The target is a bacterial protein containing a glutaredoxin domain. The site centres on a helix and the loop leading into it, and the binder is a nanobody.

Target sequence: MTQSSETTVTIYTHPDCAYSSAAKMDYRHRGVSFVEIDVSKERDKIDDLLSLTGGERVTPVIVENGEATIGFKGGN

Starting nanobody: EVQLVESGGGVVQPGGSLRLSCAASGFSISFYVMSWVRQAPGKGPEWVSSINPSSTQILYADSVKGRFTISRDNSKNTLYLQMNSLRPEDTALYYCARDGSSYETFGDAYSSQGTLVTVSS

A model of the two together, with the target as the first chain:
């Protein structure tokens, strides 16, 4: 594990999801570090995604300070 | 080498129209969400519009909704922004970005060039 545990933002993404791209752009513009989990590539992380959403396969899901937010700017 | 080259900017009167182009090389836009971002003098970057690879999600900032239209032509590897009913507050440097690229980091973006749009009364 090469990433510091000090960073608490994780964004679950999908390459065909425009809202996922917008979320990453917003965090980068604000200078906030995040870990991206591309669920199309990290298929073993889909169960984690489903736990966060209550069973829905949607992106983005933003986990910040232990709290998950489904969607970005009202869309997913 | 990945490059994004914007063009089509200029000086236009309020109410006018411009069509911006973003020609990509070194990668295929067909696999990426592509976005337009603008930066007015003395302000931070402002997201304008995004379009996903399948063209099933097209997003606009509220400030441009109904006036701007994003499109892509994957066969020409080119992204477009049709800007109608332009206002002085649309004056900015416009640049395109790939897949959530940061204006400041230049990881996947060549946003430092951009194309200047000036809407003068």

Every structure and binding effect described here is computed, not measured. Numbering is sequential along each chain, and residues are the nanobody's unless assigned to the target.

Initially, the nanobody's second binding loop, CDR2, meets target Asp16, Ala18 and Tyr19, while CDR3 reaches target Lys24 and Arg28. Each candidate is made from, and compared with, the best design so far: the parent.

## Candidate 1

Problem: What happens with phenylalanine in place of Gln57, tyrosine in place of Asp99 and isoleucine in place of Ser101?

Solution: Computed binding goes down, and the parent stays. Gln57 hydrogen-bonds to the backbone of target Ala18, and Asp99 forms a salt bridge with target Lys24. Their replacements cannot make those same bonds, a possible explanation, though the candidate has no reliable modelled position.

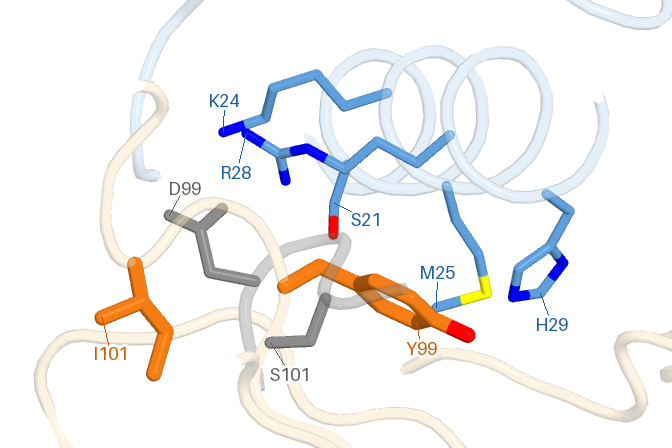
Tyr99 and Ile101 overlaid on the parent's pose near target Lys24, Met25 and Arg28, with old side chains gray, new ones orange and target residues blue. Dashes in these pictures mark polar contacts in a single prediction; the text follows the consensus of the predictions, so the two can differ.

## Candidate 2

Problem: How about phenylalanine in place of Ile29, asparagine in place of Ser54 and threonine in place of Gly107?

Solution: The modelled interaction gets weaker, so the edits are dropped. Of these positions, only Ser54 steadily touches the target, hydrogen-bonding to its Asp16. The longer asparagine may fit poorly there, but the new arrangement is uncertain.

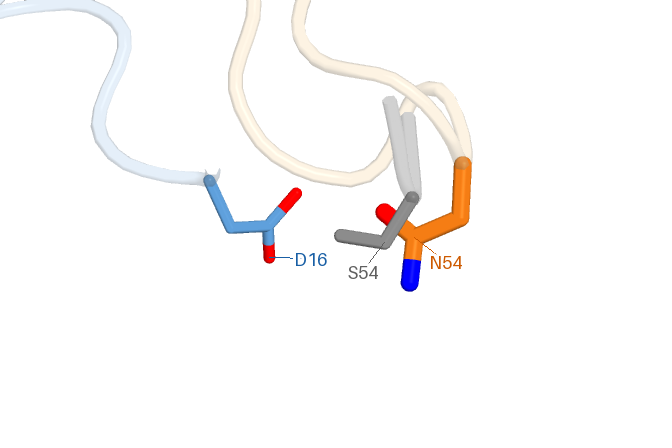
Asn54 overlaid on the parent's pose beside target Asp16.

## Candidate 3

Problem: What does CDR2 do with isoleucine in place of Pro53 and threonine in place of Ser54?

Solution: Computed binding falls, leaving the parent unchanged. Pro53 rests against target Asp16 while Ser54 bonds to it. Branched side chains could distort this turn, although no dependable structure shows it.

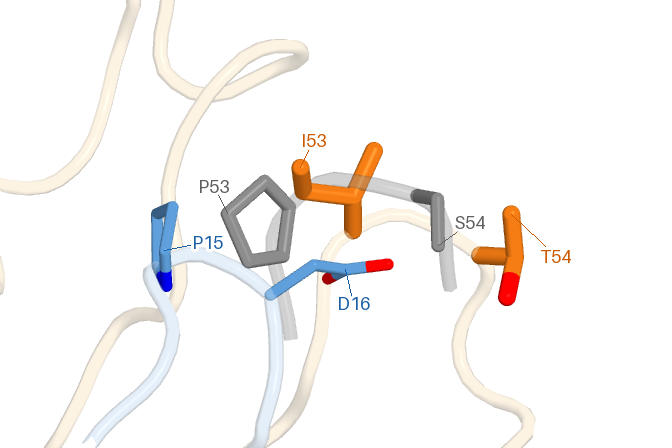
Ile53 and Thr54 with target Pro15 and Asp16.

## Candidate 4

Problem: What follows from aspartate in place of Ser35, just past CDR1, and proline in place of Thr105, in CDR3?

Solution: The modelled interaction gets stronger, making this the parent. Ser35 only grazes target Met25, whereas Asp35 lies against it and hydrogen-bonds to target Ser21. Pro105 makes little contact, but the CDR3 backbone gains bonds to target Lys24 and Arg28, perhaps because proline stiffens the loop. Either edit could be responsible.

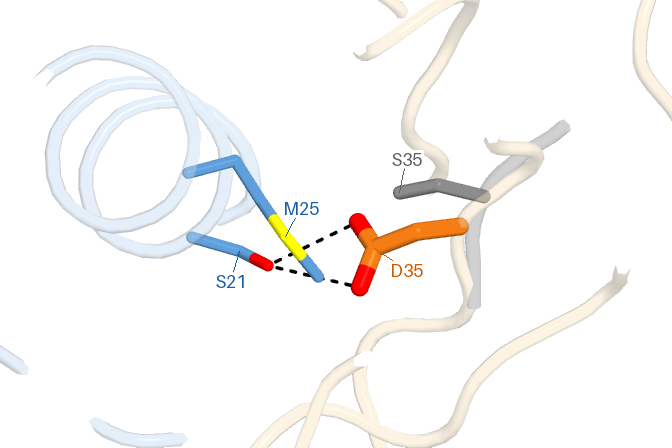
Aspartate in place of Ser35, with target Ser21 and Met25.

## Candidate 5

Problem: What comes of proline in place of Ser28, alanine in place of Gly100 and serine in place of Gly107?

Solution: Computed binding goes up, and all three edits carry forward. Gly100 bonds through its backbone to target Lys24; Ala100 also reaches target Arg28. Ser102 trades target Arg28 for target Glu36, which Tyr103 now leans on too. Pro28 and Ser107 make no lasting contact. Replacing flexible glycines may settle CDR3, though no edit is tested alone.

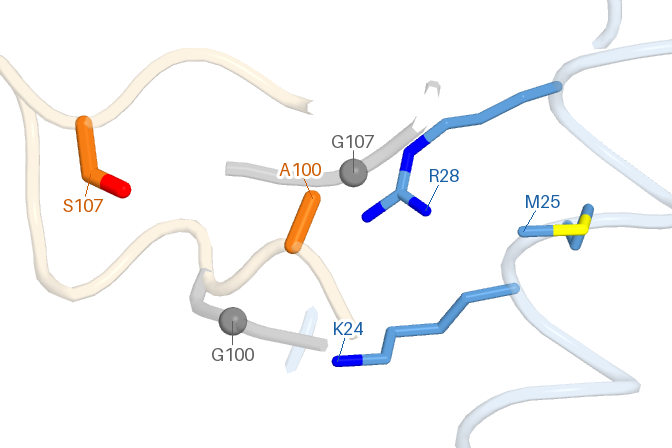
Ala100 and Ser107 with target Lys24, Met25 and Arg28.

## Candidate 6

Problem: How does the design fare with leucine in place of Asp35 and lysine in place of Tyr103?

Solution: Computed binding drops sharply, and the parent stands. Leucine cannot keep Asp35's hydrogen bond to target Ser21. Tyr103 lies along target Glu36, Ile37, Asp38, Lys41 and Glu42, and lysine, despite suiting the acidic residues, lacks its broad ring. Without a trustworthy pose, both explanations remain inferences.

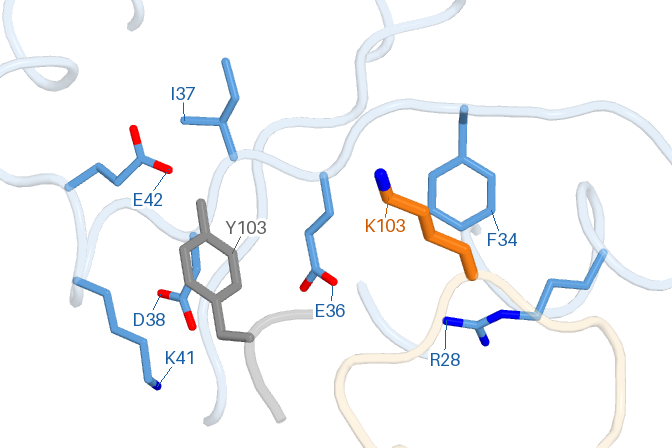
Lys103 overlaid on the parent's pose near target Glu36, Asp38 and Glu42.

## Candidate 7

Problem: What if CDR3 has methionine in place of Ser102 and asparagine in place of Tyr103?

Solution: The modelled interaction gets much weaker, and neither edit stays. Met102 keeps the backbone bond to target Glu36 and touches target Phe34, but loses serine's side-chain bond. Asn103 merely brushes target Glu42, apparently too short to cover tyrosine's patch.

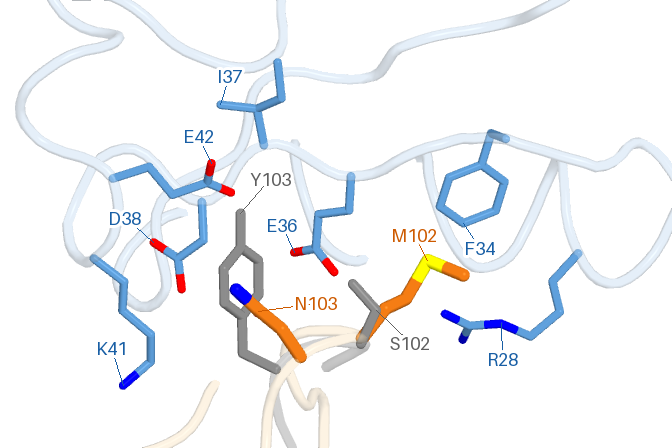
Met102 and Asn103 with target Phe34, Glu36 and Glu42.

## Candidate 8

Problem: What is the effect of tryptophan in place of Ile51 and leucine in place of Asn52, both in CDR2?

Solution: Computed binding falls steeply, so the parent remains. Leucine cannot reproduce Asn52's hydrogen bond to the backbone of target Asp16. Ile51 hardly meets the target, and tryptophan might crowd the nanobody's own loop. The candidate cannot be placed reliably.

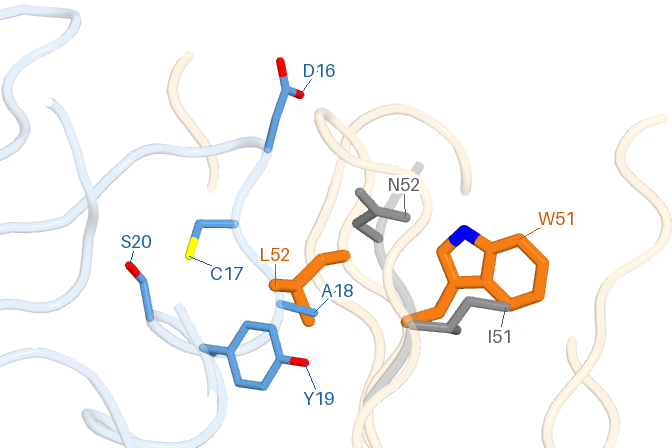
Trp51 and Leu52 overlaid on the parent's pose near target Asp16 and Ala18.

## Candidate 9

Problem: What about serine in place of Asp35, glycine in place of Ala100 and aspartate in place of Tyr103?

Solution: A far weaker modelled interaction rules this set out. Two edits restore starting residues facing the target helix. The third swaps tyrosine's ring for a negative charge near target Glu36, Asp38 and Glu42. Repulsion is plausible, but the geometry is unresolved.

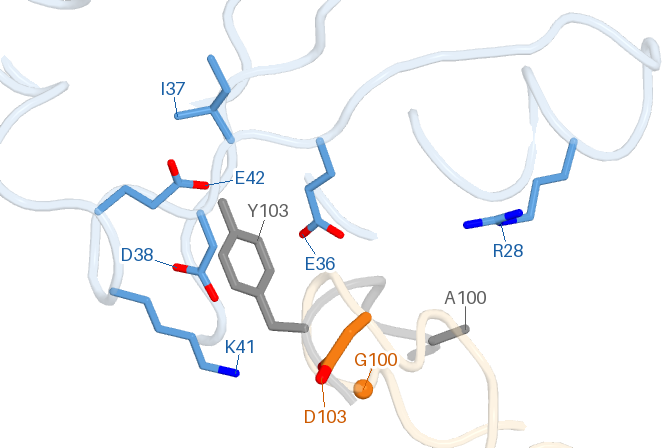
Gly100 and Asp103 with target Arg28, Glu36, Asp38 and Glu42.

## Candidate 10

Problem: How do leucine in place of Val33, in CDR1, and asparagine in place of Gln57, in CDR2, play out?

Solution: Computed binding goes down a long way, and both are discarded. Val33 nestles against target Ala18 and Ser21, while Gln57 reaches the backbone of that alanine. Both edits preserve chemistry but alter length, suggesting a tight fit, though no convincing pose confirms this.

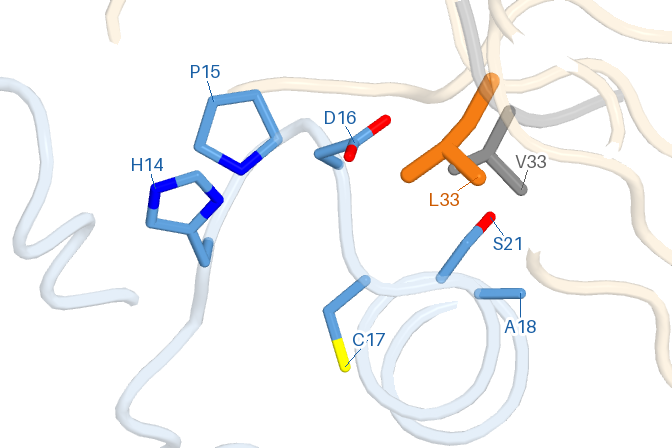
Leucine in place of Val33, with target Ala18 and Ser21.

## Candidate 11

Problem: What results from tyrosine in place of Asp35 and methionine in place of Ile58?

Solution: Computed binding rises, and this becomes the parent. Tyr35 stays against target Met25 but gives up the bond to target Ser21. Position 58 has no steady contact before or after, yet nearby Asn52, Pro53 and Ser54 gain contacts along target Pro15 and Asp16. An aromatic ring may suit methionine, or CDR2 may sit better; the paired edits leave this open.

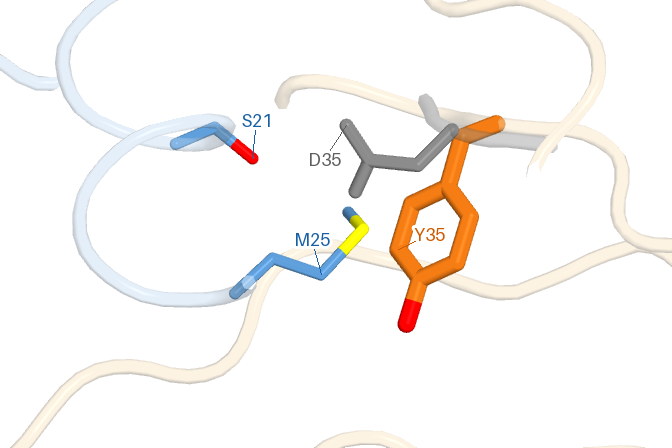
Tyrosine in place of Asp35, with target Ser21 and Met25.

## Candidate 12

Problem: What happens with tyrosine in place of Gln57 and threonine in place of Ala100?

Solution: The modelled interaction weakens greatly, and the parent is kept. Gln57 bonds to the backbones of target Ala18 and Asn76, and Ala100's backbone to target Lys24 and Arg28. Bulkier residues could upset either arrangement, but their placement is uncertain.

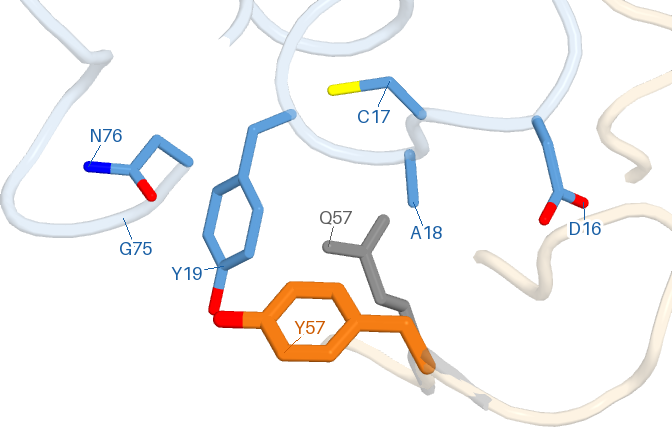
Tyr57 overlaid on the parent's pose near target Ala18, Tyr19 and Asn76.

## Candidate 13

Problem: Where do aspartate in place of Pro53 and lysine in place of Tyr103 lead?

Solution: Computed binding is much lower, so neither carries forward. Pro53 sits against target Pro15 and Asp16, where another aspartate could be repelled, and lysine again removes Tyr103's ring and hydroxyl. No credible pose emerges to separate these effects.

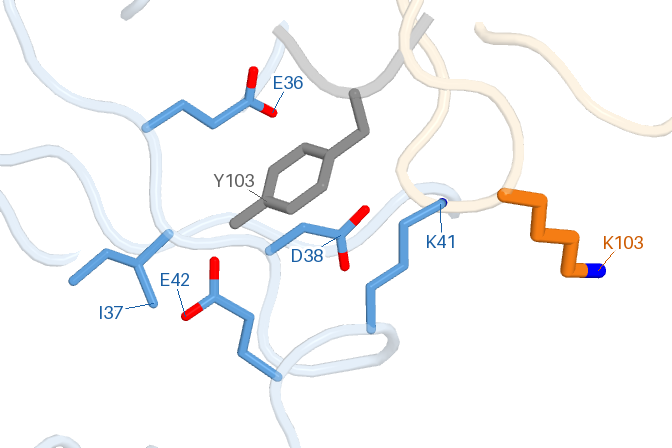
Lys103 overlaid on the parent's pose near target Glu36, Lys41 and Glu42.

## Candidate 14

Problem: What changes with glycine in place of Ser102 and phenylalanine in place of Tyr103?

Solution: The modelled interaction gets weaker, and the parent holds. Gly102 bonds to target Arg28 and Glu36 through its backbone alone. Phe103 loses tyrosine's hydrogen bonds to target Glu36, Asp38 and Glu42, and lies instead against target Arg28 and Gly31 through Phe34. The missing hydroxyls probably help position the parent's loop.

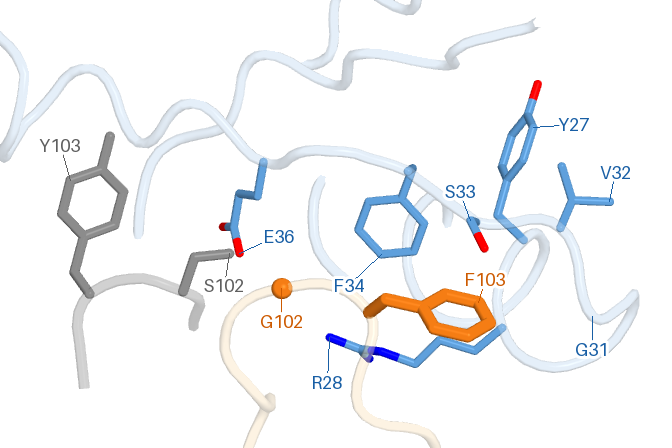
Gly102 and Phe103 near target Arg28, Phe34 and Glu36, with the parent overlaid on the new pose.

## Candidate 15

Problem: How about asparagine in place of Tyr35, methionine in place of Pro53 and tyrosine in place of Ser101?

Solution: Computed binding drops heavily, and the edits are set aside. Asn35 gains a hydrogen bond to target Ser21, Met53 a backbone bond to target Asp16, and Tyr101 a bond to target Asp38. However, Asn52 and Ser54 lose their bonds to target Asp16, which may outweigh those gains.

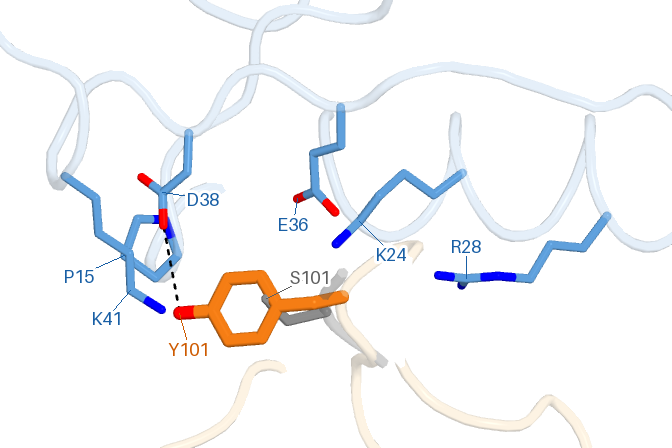
Tyrosine in place of Ser101, with target Asp38 and Lys41.

## Candidate 16

Problem: What do tyrosine in place of Asp99 and lysine in place of Ser102 do?

Solution: They make the modelled interaction far weaker, and the parent stays. Asp99 pairs with target Lys24 and hydrogen-bonds to target Ser21, while Ser102 bonds to target Glu36. Losing the salt bridge and adding bulk are likely causes, though the new complex is poorly defined.

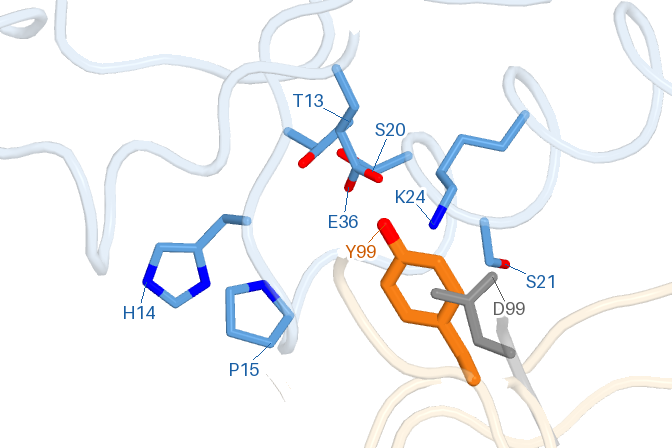
Tyr99 overlaid on the parent's pose near target Ser21 and Lys24.

## The resulting design

Candidate 11 is the best overall, with far stronger predicted binding than the start. It carries Pro28, Tyr35, Met58, Ala100, Pro105 and Ser107.

Final nanobody: EVQLVESGGGVVQPGGSLRLSCAASGFPISFYVMYWVRQAPGKGPEWVSSINPSSTQMLYADSVKGRFTISRDNSKNTLYLQMNSLRPEDTALYYCARDASSYEPFSDAYSSQGTLVTVSS

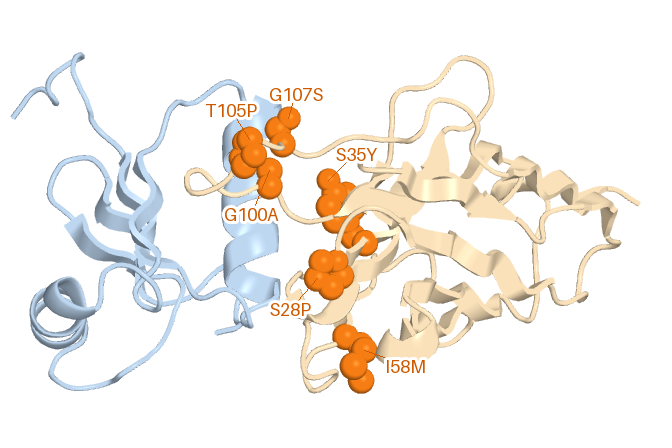
The final complex, with the target pale blue, the nanobody pale orange and side chains that differ from the start as orange spheres.

## What this target wants

The predictions favor keeping Asn52, Pro53 and Ser54 as a compact, hydrogen-bonding turn around target Asp16. Along the target helix, they favor small Val33 by its Ala18, long polar Gln57 and hydrophobic Leu59 by its Tyr19, and aromatic Tyr35 and Trp47 on its Met25.

In CDR3, they favor acidic Asp99 opposite target Lys24, small Ala100 offering its backbone, and Ser102 bonding to target Glu36. Tyr103 supplies both ring and hydroxyl to the patch from target Glu36 to Glu42, and every candidate replacing it has lower computed binding.

Because edits always come in groups, these preferences are inferences. Still, the predictions argue against enlarging the CDR2 turn, removing Asp99's charge, or replacing Gln57 or Tyr103, even with similar residues.